Designing a nanobody against a bacterial SRPBCC domain-containing protein

An arginine stands out in a helix near the C-terminus of our target, a bacterial SRPBCC domain-containing protein, with a valine and a leucine directly after it. The starting nanobody is modelled against this stretch and the nearby helices and loops.

Target sequence: MALSLLGRKNVHAELMIPAPAEAIWSVLTDAEGYQDWNPVFTSVTGEYRPGAKMAYLMRDKSGNETDVTASVAKLDEARELNQFGGIRGILTFDHHWLLEPVEGGIRVTQHEEYRGIGVWFWDPSWFKTAYERANEALRDRVLGNVEEETAP

Starting nanobody: EVQLVESGGGLVQAGGSLRLSCAASGRTDSTNDMGWFRQAPGKERTFVARIFLSTGSTYYADSVKGRFTISRDNAKNTVYLQMNSLKPEDTAIYYCAAREFTPRYTLYKYWGQGTQVTVSS

The two are predicted to dock like this:
Amino acid sequence: MALSLLGRKNVHAELMIPAPAEAIWSVLTDAEGYQDWNPVFTSVTGEYRPGAKMAYLMRDKSGNETDVTASVAKLDEARELNQFGGIRGILTFDHHWLLEPVEGGIRVTQHEEYRGIGVWFWDPSWFKTAYERANEALRDRVLGNVEEETAP
Amino acid sequence: EVQLVESGGGLVQAGGSLRLSCAASGRTDSTNDMGWFRQAPGKERTFVARIFLSTGSTYYADSVKGRFTISRDNAKNTVYLQMNSLKPEDTAIYYCAAREFTPRYTLYKYWGQGTQVTVSS
Repeated sequence: MALSLLGRKNVHAELMIPAPAEAIWSVLTDAEGYQDWNPVFTSVTGEYRPGAKMAYLMRDKSGNETDVTASVAKLDEARELNQFGGIRGILTFDHHWLLEPVEGGIRVTQHEEYRGIGVWFWDPSWFKTAYERANEALRDRVLGNVEEETAP
Repeated sequence: EVQLVESGGGLVQAGGSLRLSCAASGRTDSTNDMGWFRQAPGKERTFVARIFLSTGSTYYADSVKGRFTISRDNAKNTVYLQMNSLKPEDTAIYYCAAREFTPRYTLYKYWGQGTQVTVSS
């Protein structure tokens, strides 16, 4: 019997964005656009489709960029993007973007579960902070700021 | 190219009401989002209210919720801001803004010249 499946941890980050779910979703599923707004996942290669393999360039806590691959496990238009990756038995991640209607807009949630023996020796708190920053950047992107005027 | 012209600003006593209008003209068929922003003296321009034209969904800054209402008249390409229960803090130049929202470009591109709203105590 293998004893390698003993650890579980998760992170959770949410905020409300006062915009339609479809507007938020269009930004989340535009892989090429991530480099323009997301401070954590600075490059995304692939196309969001059920079963697709996505390649991410992630800025880690030391400021270095690391390759991460994930499979699209669920793609529920304007409601949920679920992605899974890692190495079974050692450390896997199961990440969700969830869009839920609330009064005043959409509650945007990033929820990620980590599993495997590596979880016992690893602190995911950096990812909570990173996902909070990404959520704020998503909100700012979708809402559009007043920084640009029309060309002179 | 889209032109926006605001009107309806003025001087009003605290507790009063004003209705701002923003008439849009030009190539408005790709414009999918319009909103109101304001700038008080010495401060940055801030968001007030937004309407997504395709859905009619409306959104407000916390400071104006329950007091201001954004609406539209599709036949006239005009967006309104009904401002009730006005406070001296609402004193600002109010700008109408519009954008063609895409996932690659989400900034407001078109701006009116603004209309002054002054709320006296």

All structures and effects on binding here are computed predictions, not measurements. Numbering is sequential along each chain, not by an antibody scheme. Every swap is made in the binder and compared with the current lead, initially the starting nanobody.

Trial 1. Tyr108Phe changes a CDR3 residue that only grazes the target's Leu143 and Gly144. Predicted binding deteriorates versus the current lead. The variant has no reliable pose, and such faint contacts do not explain why the hydroxyl should matter.

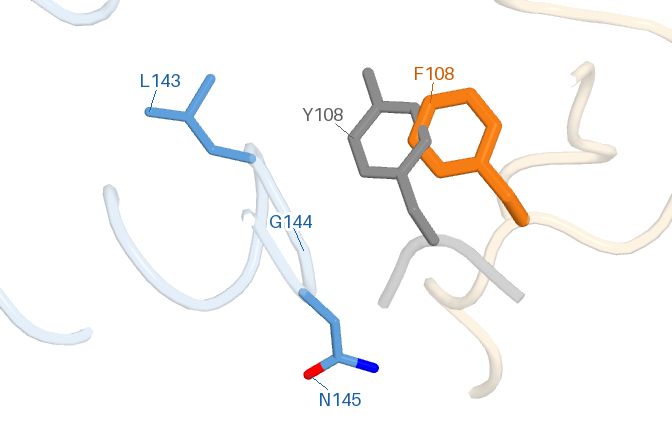
Tyr108Phe beside target Leu143, Gly144 and Asn145, with the old side chain gray, the new one orange and target residues blue. Here and below, any dashes link polar atoms that lie close in one sampled model; the text goes by what most predictions agree on, which may be fewer bonds.

Trial 2. Tyr108Trp puts a larger ring at the same spot beside target Leu143 and Gly144. The predicted affinity trails that of the current lead. Again no dependable pose emerges. Bulk alone is an unlikely explanation, since the smaller phenylalanine also loses ground.

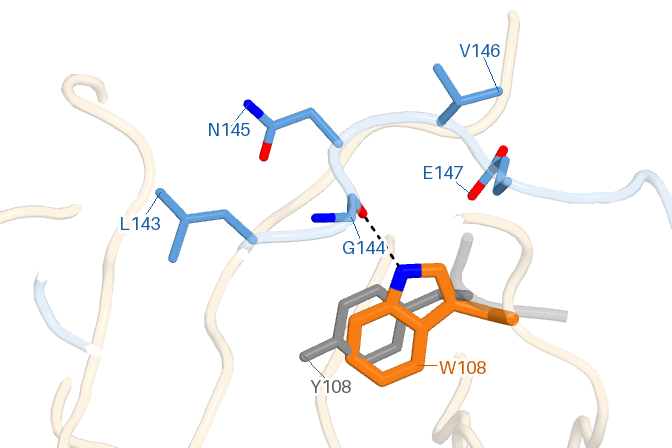
Tyr108Trp with target residues Leu143 through Glu147.

Trial 3. Arg104Lys replaces a CDR3 arginine that forms salt bridges with target Asp30 and Glu32, while its backbone hydrogen-bonds to target Arg141. If tested, the variant is expected to come out far behind the current lead. Its placement is uncertain. Lysine keeps the charge, so the acidic pair probably needs arginine's broad guanidinium group as well.

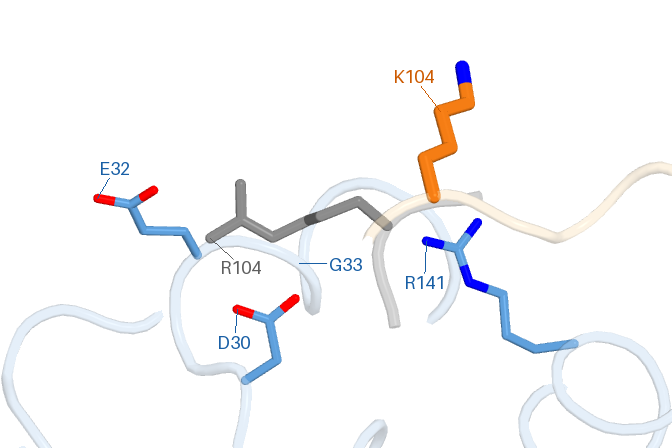
Arg104Lys overlaid on the earlier pose, with target Asp30, Glu32, Gly33 and Arg141.

Trial 4. Consider Arg50Leu, Phe101Leu, Arg104His and Tyr105Arg together. Arg50 hydrogen-bonds to the backbone of target Leu143, Phe101 rests on Ala23 and Val142, Arg104 pairs with Asp30 and Glu32, and Tyr105 has no consistent contact. Predicted affinity is sharply lowered, and no convincing pose remains. Losing Arg104 may suffice, but these swaps cannot be separated.

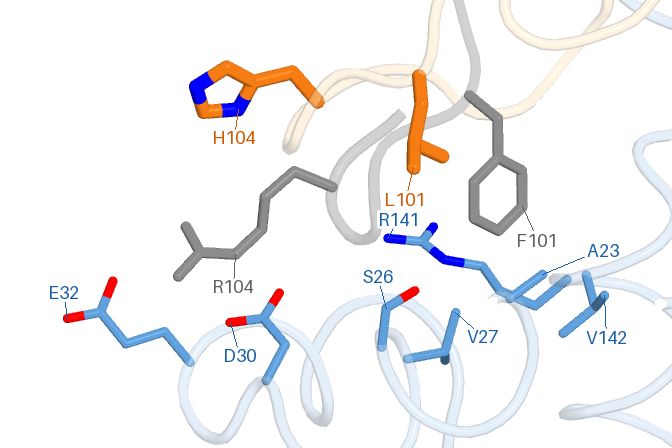
Arg104His and Phe101Leu overlaid on the earlier pose, with target residues including Ala23, Asp30, Glu32 and Val142.

Trial 5. Thr106Ser trims a CDR3 residue that lies against target Arg141 and hydrogen-bonds to its backbone. The computed verdict is a badly impaired binder, with no trustworthy pose. Serine keeps a hydroxyl, so threonine's methyl group may supply packing or steady the loop.

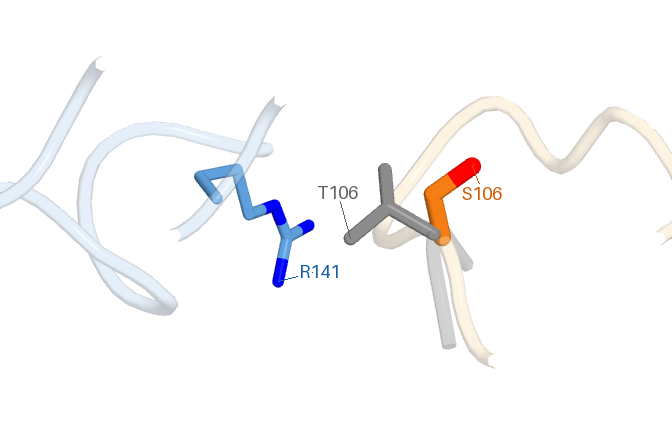
Thr106Ser overlaid on the earlier pose, with target Arg141.

Trial 6. Pro103Glu replaces a CDR3 proline nestled against target Ser26, Val27 and Asp30, with a backbone hydrogen bond to Arg141. This sequence is predicted to bind far more loosely, and it finds no clear pose. Glutamate probably relaxes the loop while bringing negative charge toward Asp30.

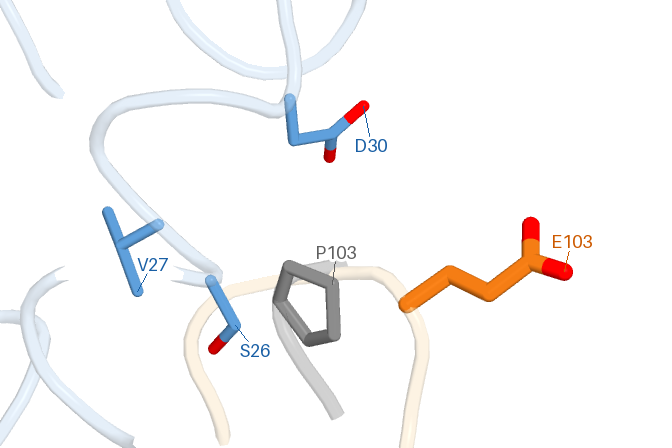
Pro103Glu overlaid on the earlier pose, with target Ser26, Val27 and Asp30.

Trial 7. Tyr59Phe, Phe101Met, Tyr105Gly and Tyr108Phe come together. Tyr59, in CDR2, covers target Pro18, Ala19, Pro20, Gly104 and Gly105, and Phe101 meets Ala23 and Val142. Tyr105 and Tyr108 make little or no contact. Predicted binding deteriorates steeply, leaving no reliable pose. Lost ring packing or a floppier CDR3 could contribute, but no single swap can be blamed.

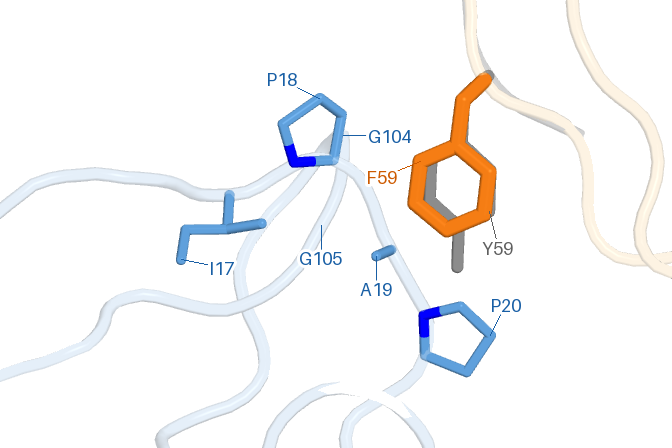
Tyr59Phe overlaid on the earlier pose, with target Ile17 through Pro20, Gly104 and Gly105.

Trial 8. This trial combines Arg50Lys, Ser57Tyr, Leu107Lys and Tyr108Phe. Arg50 touches target Leu143 and bonds to its backbone, Ser57 has no regular partner, Leu107 lies against Glu147, and Tyr108 grazes Leu143 and Gly144. The predicted affinity far exceeds that of the current lead, and all four swaps are carried forward.

The pose shifts. Lys50 keeps the backbone bond, Tyr57 reaches target Pro18, and Lys107 and Phe108 just brush Glu147 and Glu148, respectively. Binder Phe52 gains contact with Leu143, while Tyr59 leaves Ala19 and Gly104, and Thr106 loses its hydrogen bond. A new ring against proline and a positive charge near the acidic tail plausibly help, but the credit belongs to the group, which even includes a swap that fares worse alone.

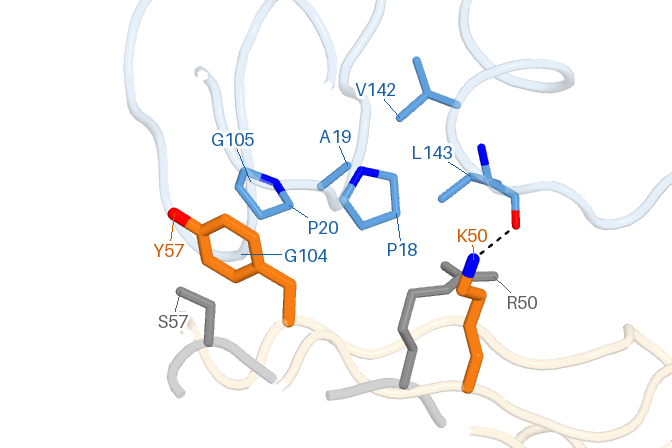
Arg50Lys and Ser57Tyr, with target residues including Pro18, Ala19, Pro20 and Leu143.

Trial 9. Arg104Phe replaces the arginine, which in the current lead rests against target Asp30. If tested, it should fall far behind that lead, according to the prediction. No settled pose is found. A neutral ring presumably offers this acidic patch little.

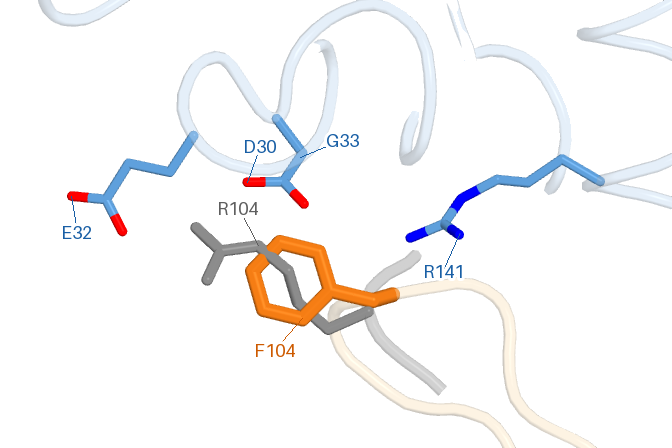
Arg104Phe overlaid on the earlier pose, with target Asp30, Glu32, Gly33 and Arg141.

Trial 10. Consider Tyr59His, where the tyrosine now makes only glancing contact with target Leu143. Computed affinity is raised, and the variant becomes the current lead. The pose moves again, with His59 meeting target Pro18, Leu143 and Val146. Binder Lys50 gains packing against Leu143, while Phe37 loses contact with Glu148. The smaller ring may let CDR2 settle more snugly.

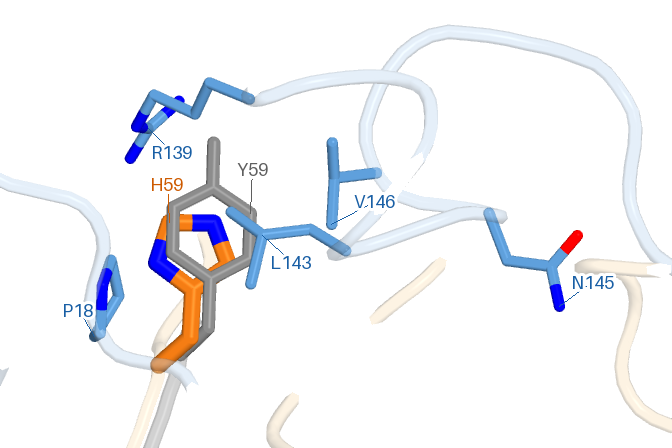
Tyr59His, with target residues including Pro18, Leu143 and Val146.

Trial 11. Phe52Trp enlarges a CDR2 ring lying on target Pro18, Ala19, Pro20 and Leu143. The predicted verdict is an improved binder, and the swap is kept. Trp52 hydrogen-bonds to the backbone of Pro18 and spans Ala19, Pro20, Ala23 and Val142. The indole likely suits this site because it pairs a broad nonpolar face with an NH donor that phenylalanine lacks.

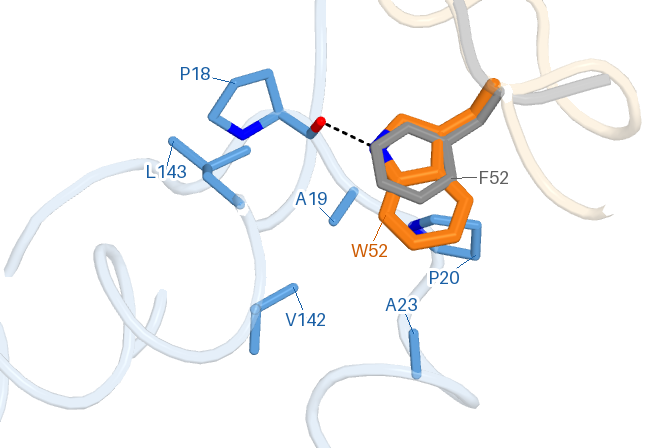
Phe52Trp, with target Pro18, Ala19, Pro20, Ala23, Val142 and Leu143.

Trial 12. Trp52Phe, Leu53Trp, Tyr57Thr and His59Tyr remodel CDR2. Trp52 holds the contacts just described, and Leu53 has no lasting ones. Tyr57 now covers target Pro18 through Pro20, Gly104 and Gly105, and His59 touches Pro18 and Leu143. This sequence is expected to bind much more loosely, and it lacks a credible pose. It undoes two favorable swaps and removes the ring at 57, though each change's share is unknown.

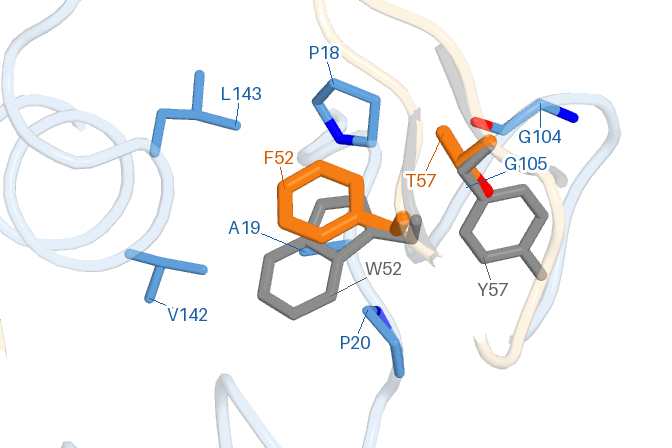
Trp52Phe and Tyr57Thr overlaid on the earlier pose, with target residues including Pro18, Ala19, Pro20 and Val142.

Trial 13. Trp52Met puts a flexible chain in place of the indole that bonds to target Pro18 and reaches Ala23 and Val142. Predicted binding deteriorates greatly versus the current lead. In a shifted pose, Met52 touches only Ala19 and Leu143. Binder Thr55 takes over the bond to Pro18, but Tyr57 slips off Ala19 and Pro20. A nonpolar chain apparently cannot substitute for the broad ring.

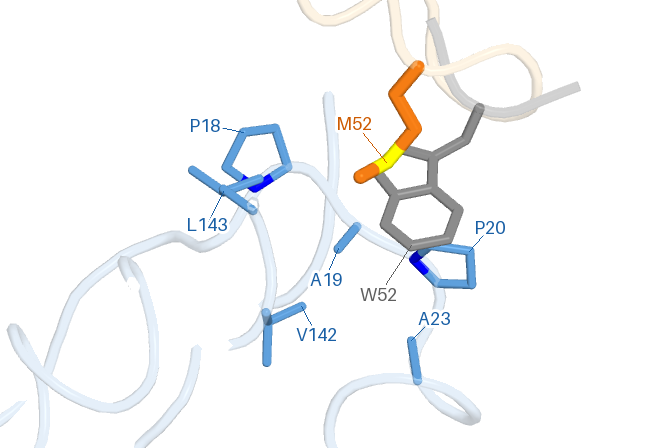
Trp52Met, with target Pro18, Ala19, Pro20, Ala23, Val142 and Leu143.

Trial 14. Arg104Tyr replaces an arginine that once more forms salt bridges with target Asp30 and Glu32 and also touches Gly33. The predicted affinity trails far behind that of the current lead, with no dependable pose. Like lysine and phenylalanine, tyrosine probably cannot match guanidinium's combination of charge and hydrogen bonding.

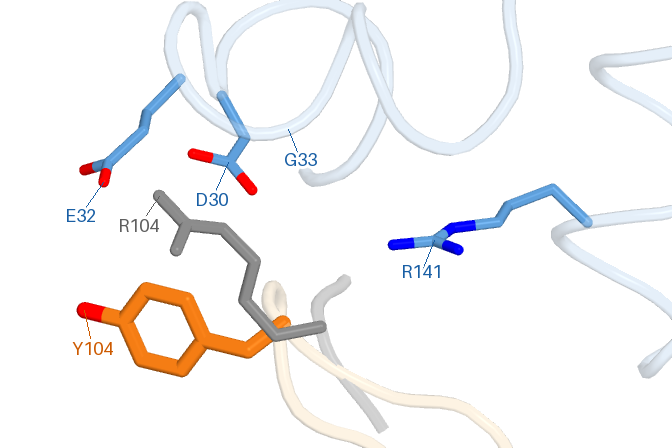
Arg104Tyr overlaid on the earlier pose, with target Asp30, Glu32, Gly33 and Arg141.

Trial 15. Thr55Glu changes a CDR2 residue resting on target Pro20. If tested, it is expected to come out about level with the current lead, which stays in place. Glu55 keeps the Pro20 contact but sits near the like-charged target Glu22. Any repulsion seems mild or offset.

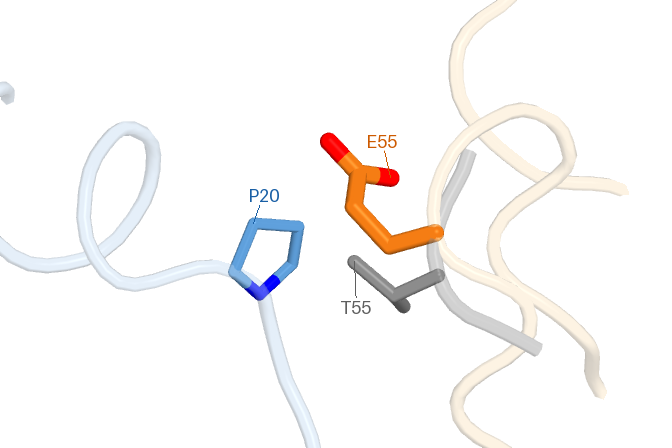
Thr55Glu with target Pro20.

The best design overall comes from trial 11 and carries Arg50Lys, Phe52Trp, Ser57Tyr, Tyr59His, Leu107Lys and Tyr108Phe. It is predicted to bind far better than the starting nanobody, with a confidently modelled interface.

Final nanobody: EVQLVESGGGLVQAGGSLRLSCAASGRTDSTNDMGWFRQAPGKERTFVAKIWLSTGYTHYADSVKGRFTISRDNAKNTVYLQMNSLKPEDTAIYYCAAREFTPRYTKFKYWGQGTQVTVSS

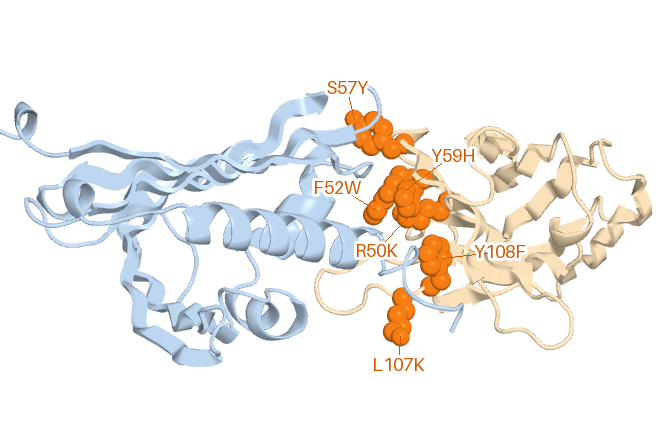
The final complex, with the target pale blue, the binder pale orange and side chains that differ from the start as orange spheres.

What does this target want? The predictions favor rings in CDR2 over the target's Pro18 to Pro20 loop and neighboring Val142 and Leu143: tryptophan at 52 for packing and a backbone hydrogen bond, and histidine at 59. Tyr57 and Lys50 also line this patch, and Lys107 forms a salt bridge with target Glu149, though these three are supported only as part of a group.

In CDR3, the predictions favor arginine at 104 against target Asp30 and Glu32, proline at 103 against Ser26 and Val27, and threonine at 106 against Arg141. Binder Arg99 and Phe101 both engage Val142, but neither is tested alone. Position 55 tolerates glutamate without gain. The computed results argue against lysine or an aromatic residue at 104, glutamate at 103, serine at 106, methionine at 52, and phenylalanine or tryptophan at 108 as a lone swap in the starting design.